Shaping an antibody against an MbtH domain protein

The surface this antibody covers on its target, a bacterial MbtH domain protein, is a group of strands bordered by loops and parts of helices. The binder is an Fv, a pair of heavy and light variable domains. All structures and binding effects here are computed, and none has been tested by experiment.

Target sequence: MDELVQRLSEGKHPVEVGLRPEKTVTAFKESIDRGYVYIKFTQTRGGTELGVQLDEKACNFQTTNFEQATGTAHIEGDLTLNYVKVRCIADINLPTLTGEGNLEPVTEVTVA

Starting design: VH: QVQLVQSGAEVKKPGASVKVSCKGSGYTFTDHPIHWVRQAPGQRLEWIGEILPSSGETKYNQKFKGRVTLTVDISASTAYMELSSLRSEDTAVYYCARSFNNFGPLIWGQGTLVTVSS VL: DVVMTQSPLSLPVTPGEPASISCRSSQSFDNPNRMGFLNWYLQKPGQSPQLLIYGFLYRASGVPDRFSGSGSGTDFTLKISRVEAEDVGVYYCMQSLQIPPTFGQGTKVEIK

Predicted structure:
Amino acid sequence: MDELVQRLSEGKHPVEVGLRPEKTVTAFKESIDRGYVYIKFTQTRGGTELGVQLDEKACNFQTTNFEQATGTAHIEGDLTLNYVKVRCIADINLPTLTGEGNLEPVTEVTVA
Amino acid sequence: QVQLVQSGAEVKKPGASVKVSCKGSGYTFTDHPIHWVRQAPGQRLEWIGEILPSSGETKYNQKFKGRVTLTVDISASTAYMELSSLRSEDTAVYYCARSFNNFGPLIWGQGTLVTVSS
Amino acid sequence: DVVMTQSPLSLPVTPGEPASISCRSSQSFDNPNRMGFLNWYLQKPGQSPQLLIYGFLYRASGVPDRFSGSGSGTDFTLKISRVEAEDVGVYYCMQSLQIPPTFGQGTKVEIK
């Protein structure tokens, strides 16, 4: 198992929204609507910036107010990091666009 | 602060080999793949391959299969590209670049001119 | 290999005017996960390439907001809303959807 993947899979890690052109709640909402968000794990040297393909069914916005920039957004999605298929799970506080997240390596279900 | 510094220009004869080095600093070397890309005069950029330093796992453009070898020295935070059986068509600037997740090269070295002439 | 075709190959511009560069791929980027694999680079005279746009629409850090990307399917566009003298150079699109990653032919932007 790749060491970075393993490290980011153990426990919870600080993250921030990595969106451009600006790190605004409006931009974050737009990325969610496109189904693709950018999450940066900030504790690694230089940061680890990931593009995450959202799994809309696993995301939760019940406590999220994008217009007032309040609450927390729960996001889940998929990517490949260093040749390992992983799931990214993150909870983002809207006022700061920061939060906590982790990776989970995908154990592929063998379906013939 | 992230920086990739390559070895100097080389002049080679046809049939020789060349080994270009690429030293990374300002980040955890083993966390990110290193890409190699070349640009012959007046030509488009051409991807040669990549290496993941933590495992030594490589991916190569089949165009260069059998002539290119990518390696790393983790203790020196340095990646190497060796190209053998050089031809005049291999005259190009060779770049290393650090990966940006799945988005491809982000931070590029300064380039290494390799001239192959008789 | 996925073929990336750029148009135009030469683009003389007047400072202050808009510019537009097209990139077409031989394979569709119709899957949201695949949209994250289209990049734009600028190579200024005598310099290494620099990343401008990743994921077809996201500006890299430090890239001015006059640069924007758009596209879908097989057709992608880089726009410069107001060209400045420092924008001269060769622009490349790149796909990393399949190995090998491949670049377009380049579009040389120069002041006329």

Binder residues carry H: for the heavy chain or L: for the light chain, and target residues have no prefix. Numbering runs sequentially along each chain rather than following an antibody scheme. Each step mutates the current lead, the best design so far, and is judged against it.

1. We need a binder at least as good as the starting design. Does H:N102F, in CDR-H3, clear that bar? Prediction: No, it falls far short. The asparagine only grazes target L79 and T80, and with phenylalanine the antibody cannot be placed reliably. There may be too little room for a ring, though no dependable contacts show this. We keep the asparagine.

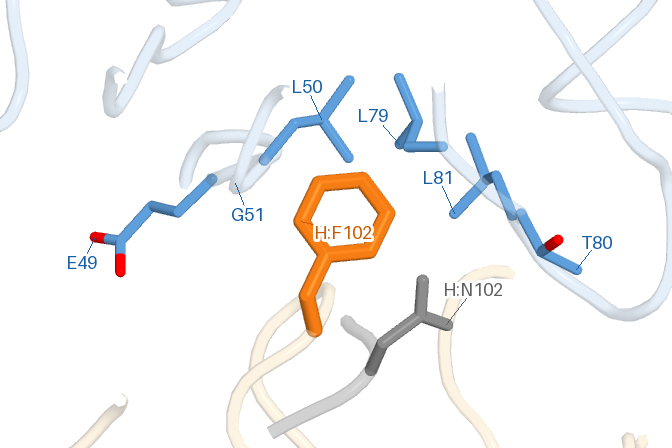
H:N102F laid onto the earlier pose near target G51, L79 and T80, with the old side chain gray, the new one orange and target residues blue. Only one of the repeated predictions is pictured each time, with dashes for its possible hydrogen bonds; a bond that most other predictions lack is treated as absent in the text.

2. Would H:P33I, in CDR-H1, be a gain or a loss for binding? Prediction: A gain. Proline hardly reaches target N82, whereas isoleucine rests against Y83, and its branched hydrocarbon plausibly suits that aromatic ring. Elsewhere, H:F103 trades Y36 for E49, and L:Y54 gains a hydrogen bond to E49. This variant becomes the current lead.

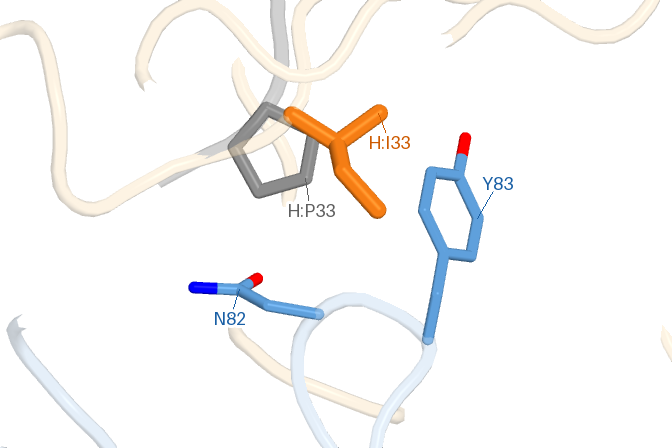
H:P33I beside target N82 and Y83.

3. Which direction does affinity move with H:L52P, in CDR-H2? Prediction: Downward. Leucine lies against both target N82 and Y83, while proline keeps only Y83. The hydrogen bond from H:S54 to D2 also disappears, perhaps because proline reshapes the loop. CDR-H3 picks up contacts with T48 and L79, but H:F103 leaves E49. Leucine stays.

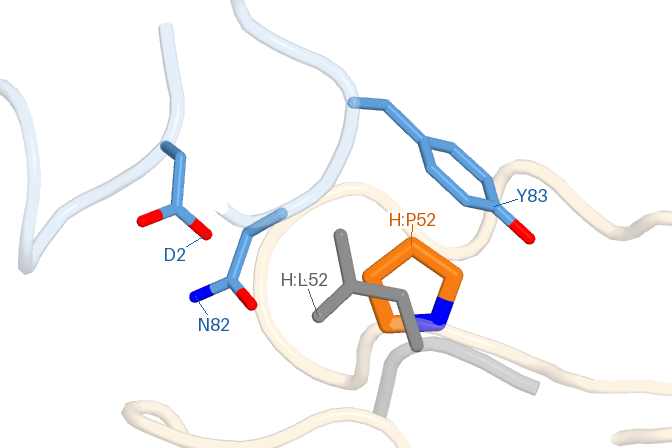
H:L52P with target D2, N82 and Y83.

4. Is H:E57G in CDR-H2, together with L:N33A in CDR-L1, an upgrade over the current lead? Prediction: No, it's a sideways move. Glycine gives up most of the glutamate's contact with target Y83, while alanine keeps Q53 and adds Y36. Other binder residues gain T48, L79 and R34, and H:F103 loses E49. The mutations may offset each other or may each matter little, and neither is kept.

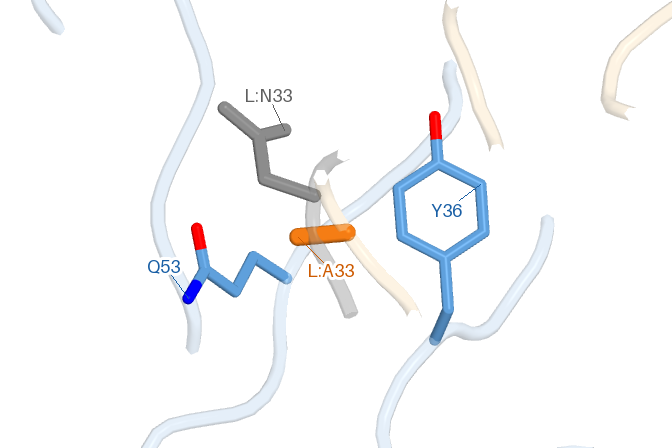
L:N33A near target Y36 and Q53.

5. Does L:R59Q, in CDR-L2, bind at least as well as the current lead? Prediction: Yes, it matches it. Arginine and glutamine both sit against P21 in a target loop, which suggests that this contact needs no positive charge. The lead is unchanged.

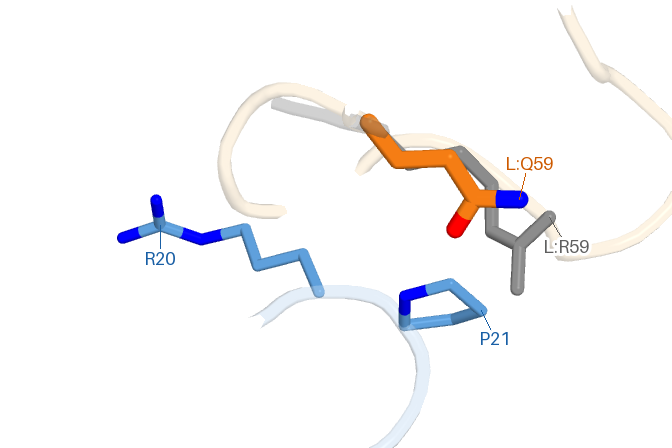
L:R59Q beside target R20 and P21.

6. Would pairing L:R59Q with H:N101G, in CDR-H3, bring a gain or a loss? Prediction: A gain. Asparagine contacts target E49 and L50 and hydrogen-bonds to the E49 backbone, whereas glycine merely brushes those residues and L81. The glutamine now touches R20 as well as P21, and H:N102 settles against L79, but L:Y54 loses hydrogen bonds to R20 and E49. These contacts alone do not explain the gain. Since L:R59Q is neutral by itself, glycine is the likelier cause, perhaps by letting the loop fit more easily. Both mutations enter the lead.

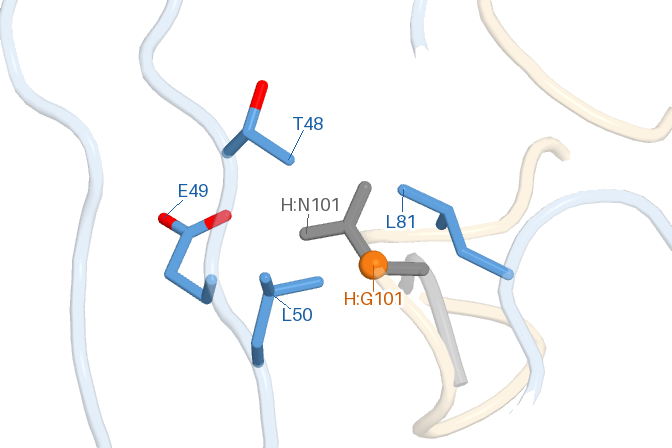
H:N101G with target T48, E49, L50 and L81.

7. Which way does affinity move with L:M35I, in CDR-L1? Prediction: Nowhere; it stays put. Methionine and isoleucine each offer a hydrophobic surface to target Y36, and either shape seems to serve. We retain methionine.

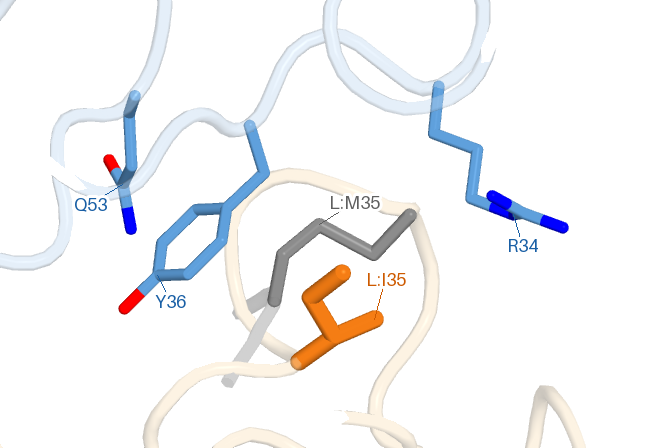
L:M35I near target R34, Y36 and Q53.

8. Is the combination of H:D31F in CDR-H1 and L:R34Q in CDR-L1 an upgrade? Prediction: No, it's a large downgrade. The aspartate touches target L4, forms a salt bridge with R7 and shares a backbone hydrogen bond with N82. In the variant the antibody docks differently, with phenylalanine against I32, D33 and E56. The light-chain arginine only skims Q53, and its replacement finds no steady partner. Losing the salt bridge is a plausible cause, but neither mutation is tested alone. Both are dropped.

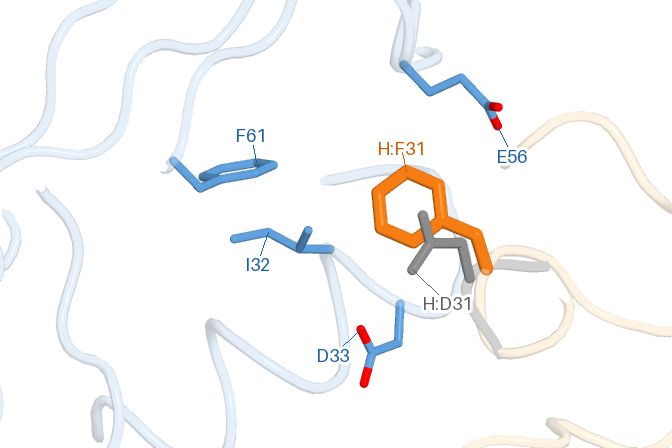
H:D31F, with the earlier binder laid onto the variant's pose, near target I32, D33, E56 and F61.

9. The current lead sets the bar. Does L:Y58K, in CDR-L2, reach it? Prediction: Yes, it draws level. Tyrosine leans on target L19; lysine keeps that contact, adds G18 and Y38, and forms a salt bridge with E49. L:Y54 and L:G55 also gain hydrogen bonds, to E49 and Y38 respectively. The cost of taking charged groups out of water may cancel these additions. Tyrosine remains.

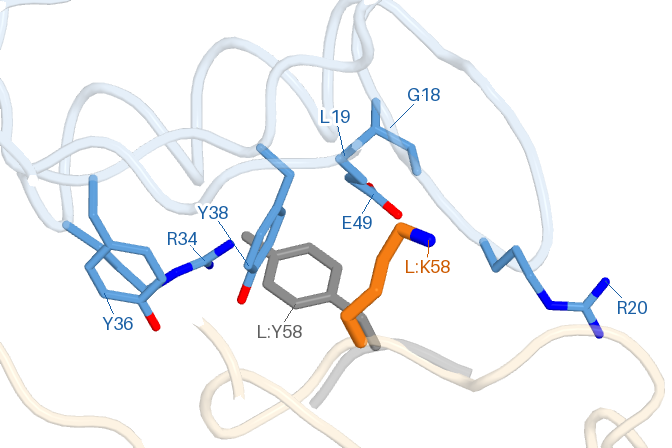
L:Y58K among target G18, L19, Y38 and E49.

10. Would H:E57G on its own be a gain or a loss? Prediction: Neither one. Removing this CDR-H2 side chain again leaves only a faint touch on target Y83, so the glutamate's packing apparently contributes little overall. The lead stands.

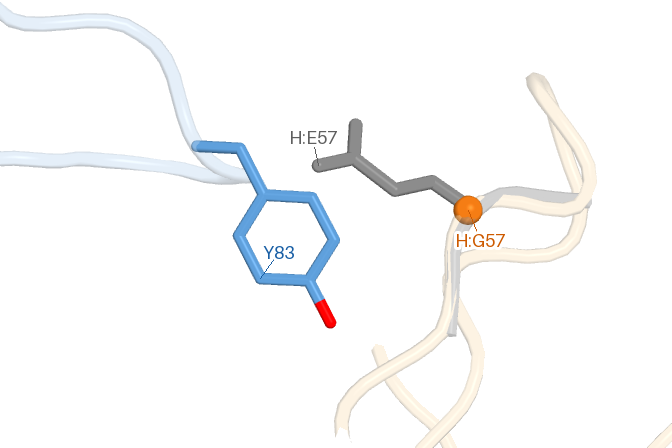
H:E57G beside target Y83.

11. In which direction does H:L52E, in CDR-H2, take affinity? Prediction: Downward. Glutamate preserves leucine's contacts with target N82 and Y83 but brings a negative charge close to D2. That repulsion probably outweighs a new hydrogen bond from H:T30 to E3. We keep leucine, which covers the same residues without a charge.

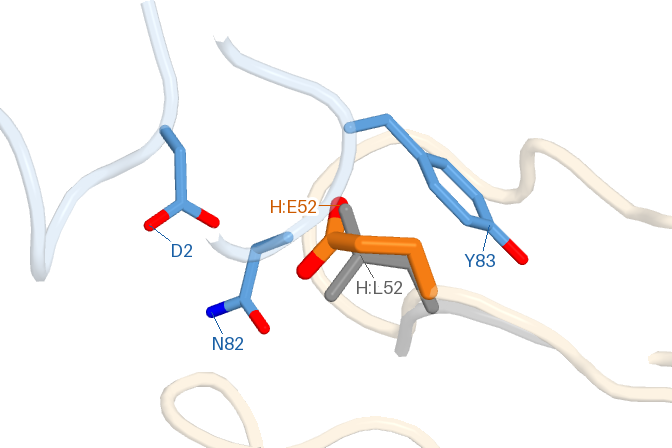
H:L52E with target D2, N82 and Y83.

12. Is H:F100E, in CDR-H3, an upgrade for binding? Prediction: Yes, it's an upgrade. Phenylalanine lies against target E49, while glutamate lies against T48 and hydrogen-bonds to the E49 backbone. An acid can plausibly work here because its partner is the main chain of E49 rather than the charged side chain. H:N102 also gains contact with G51, and L:Y54 meets E49 and recovers its hydrogen bond there, although L:Q59 loses R20. The mutation joins the lead.

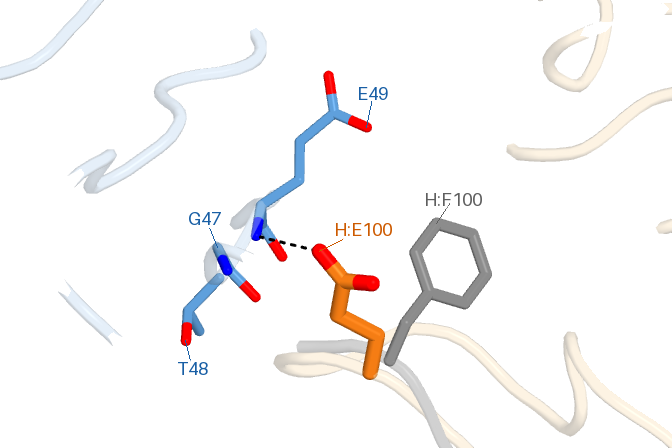
H:F100E beside target G47, T48 and E49.

13. Does H:K59I, in CDR-H2, give us a binder at least as good as the current lead? Prediction: Yes, about its equal. Both side chains press against target Y83, suggesting that lysine contributes through its hydrocarbon stem more than its charge. Lysine stays.

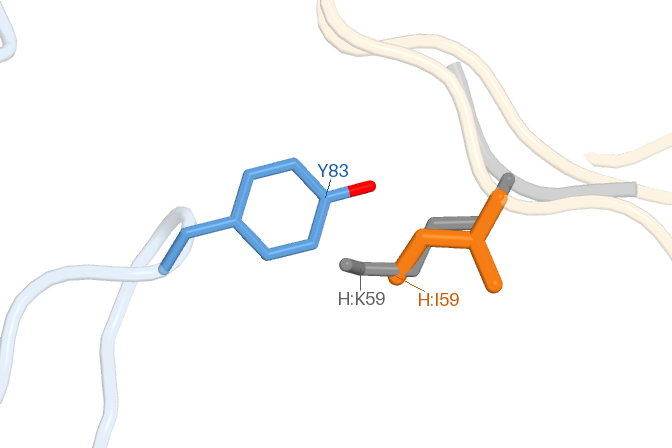
H:K59I next to target Y83.

14. Would H:G101E, in CDR-H3, be a gain or a loss? Prediction: A large loss. Glycine lightly touches target T48, E49, L50 and L81. Glutamate sets a charged side chain against the two leucines, while H:E100 loses its packing with T48 and H:N102 its packing with G51 and L79. Both bulk and charge seem ill suited to this hydrophobic spot, consistent with the earlier result when glycine replaces asparagine. We keep glycine.

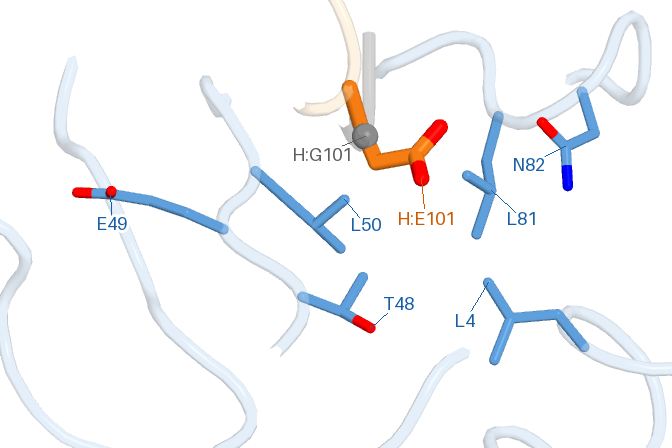
H:G101E among target T48, E49, L50 and L81.

The best design overall is the lead from step 12. It carries H:P33I, H:F100E, H:N101G and L:R59Q, and is predicted to bind far better than the starting design.

Final design: VH: QVQLVQSGAEVKKPGASVKVSCKGSGYTFTDHIIHWVRQAPGQRLEWIGEILPSSGETKYNQKFKGRVTLTVDISASTAYMELSSLRSEDTAVYYCARSEGNFGPLIWGQGTLVTVSS VL: DVVMTQSPLSLPVTPGEPASISCRSSQSFDNPNRMGFLNWYLQKPGQSPQLLIYGFLYQASGVPDRFSGSGSGTDFTLKISRVEAEDVGVYYCMQSLQIPPTFGQGTKVEIK

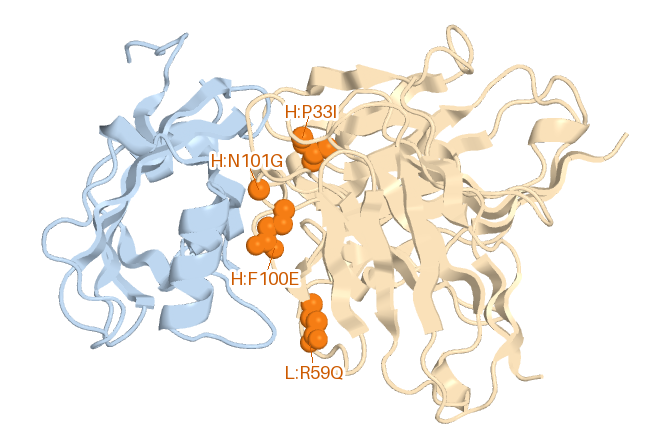
The final complex, with the target pale blue, the binder pale orange and side chains that differ from the start shown as orange spheres.

What, then, does this target want from a binder? Around its loop residues N82 and Y83, the predictions favor aliphatic side chains, H:I33 and H:L52, alongside a hydrogen bond from H:E50 to Y83. The favored design also retains the salt bridge from H:D31 to target R7.

Along the target strand from T48 to G51, the predictions favor a CDR-H3 that engages the backbone. H:E100 and H:N102 supply the hydrogen bonds, a small H:G101 sits between them, and H:F103 adds aromatic packing. The light chain contributes a hydrogen bond from framework residue L:Y54 to E49. There appears to be more freedom at H:57, H:59, L:35, L:58 and L:59, where the single mutations tried leave predicted binding about the same.

The predictions argue against proline at H:52, an acid there beside target D2, glutamate at H:101, phenylalanine at H:102, and the pairing of H:D31F with L:R34Q. They favor a close, chemically compatible fit over simply adding contacts, since a residue that hardly touches the target may still have no room to grow.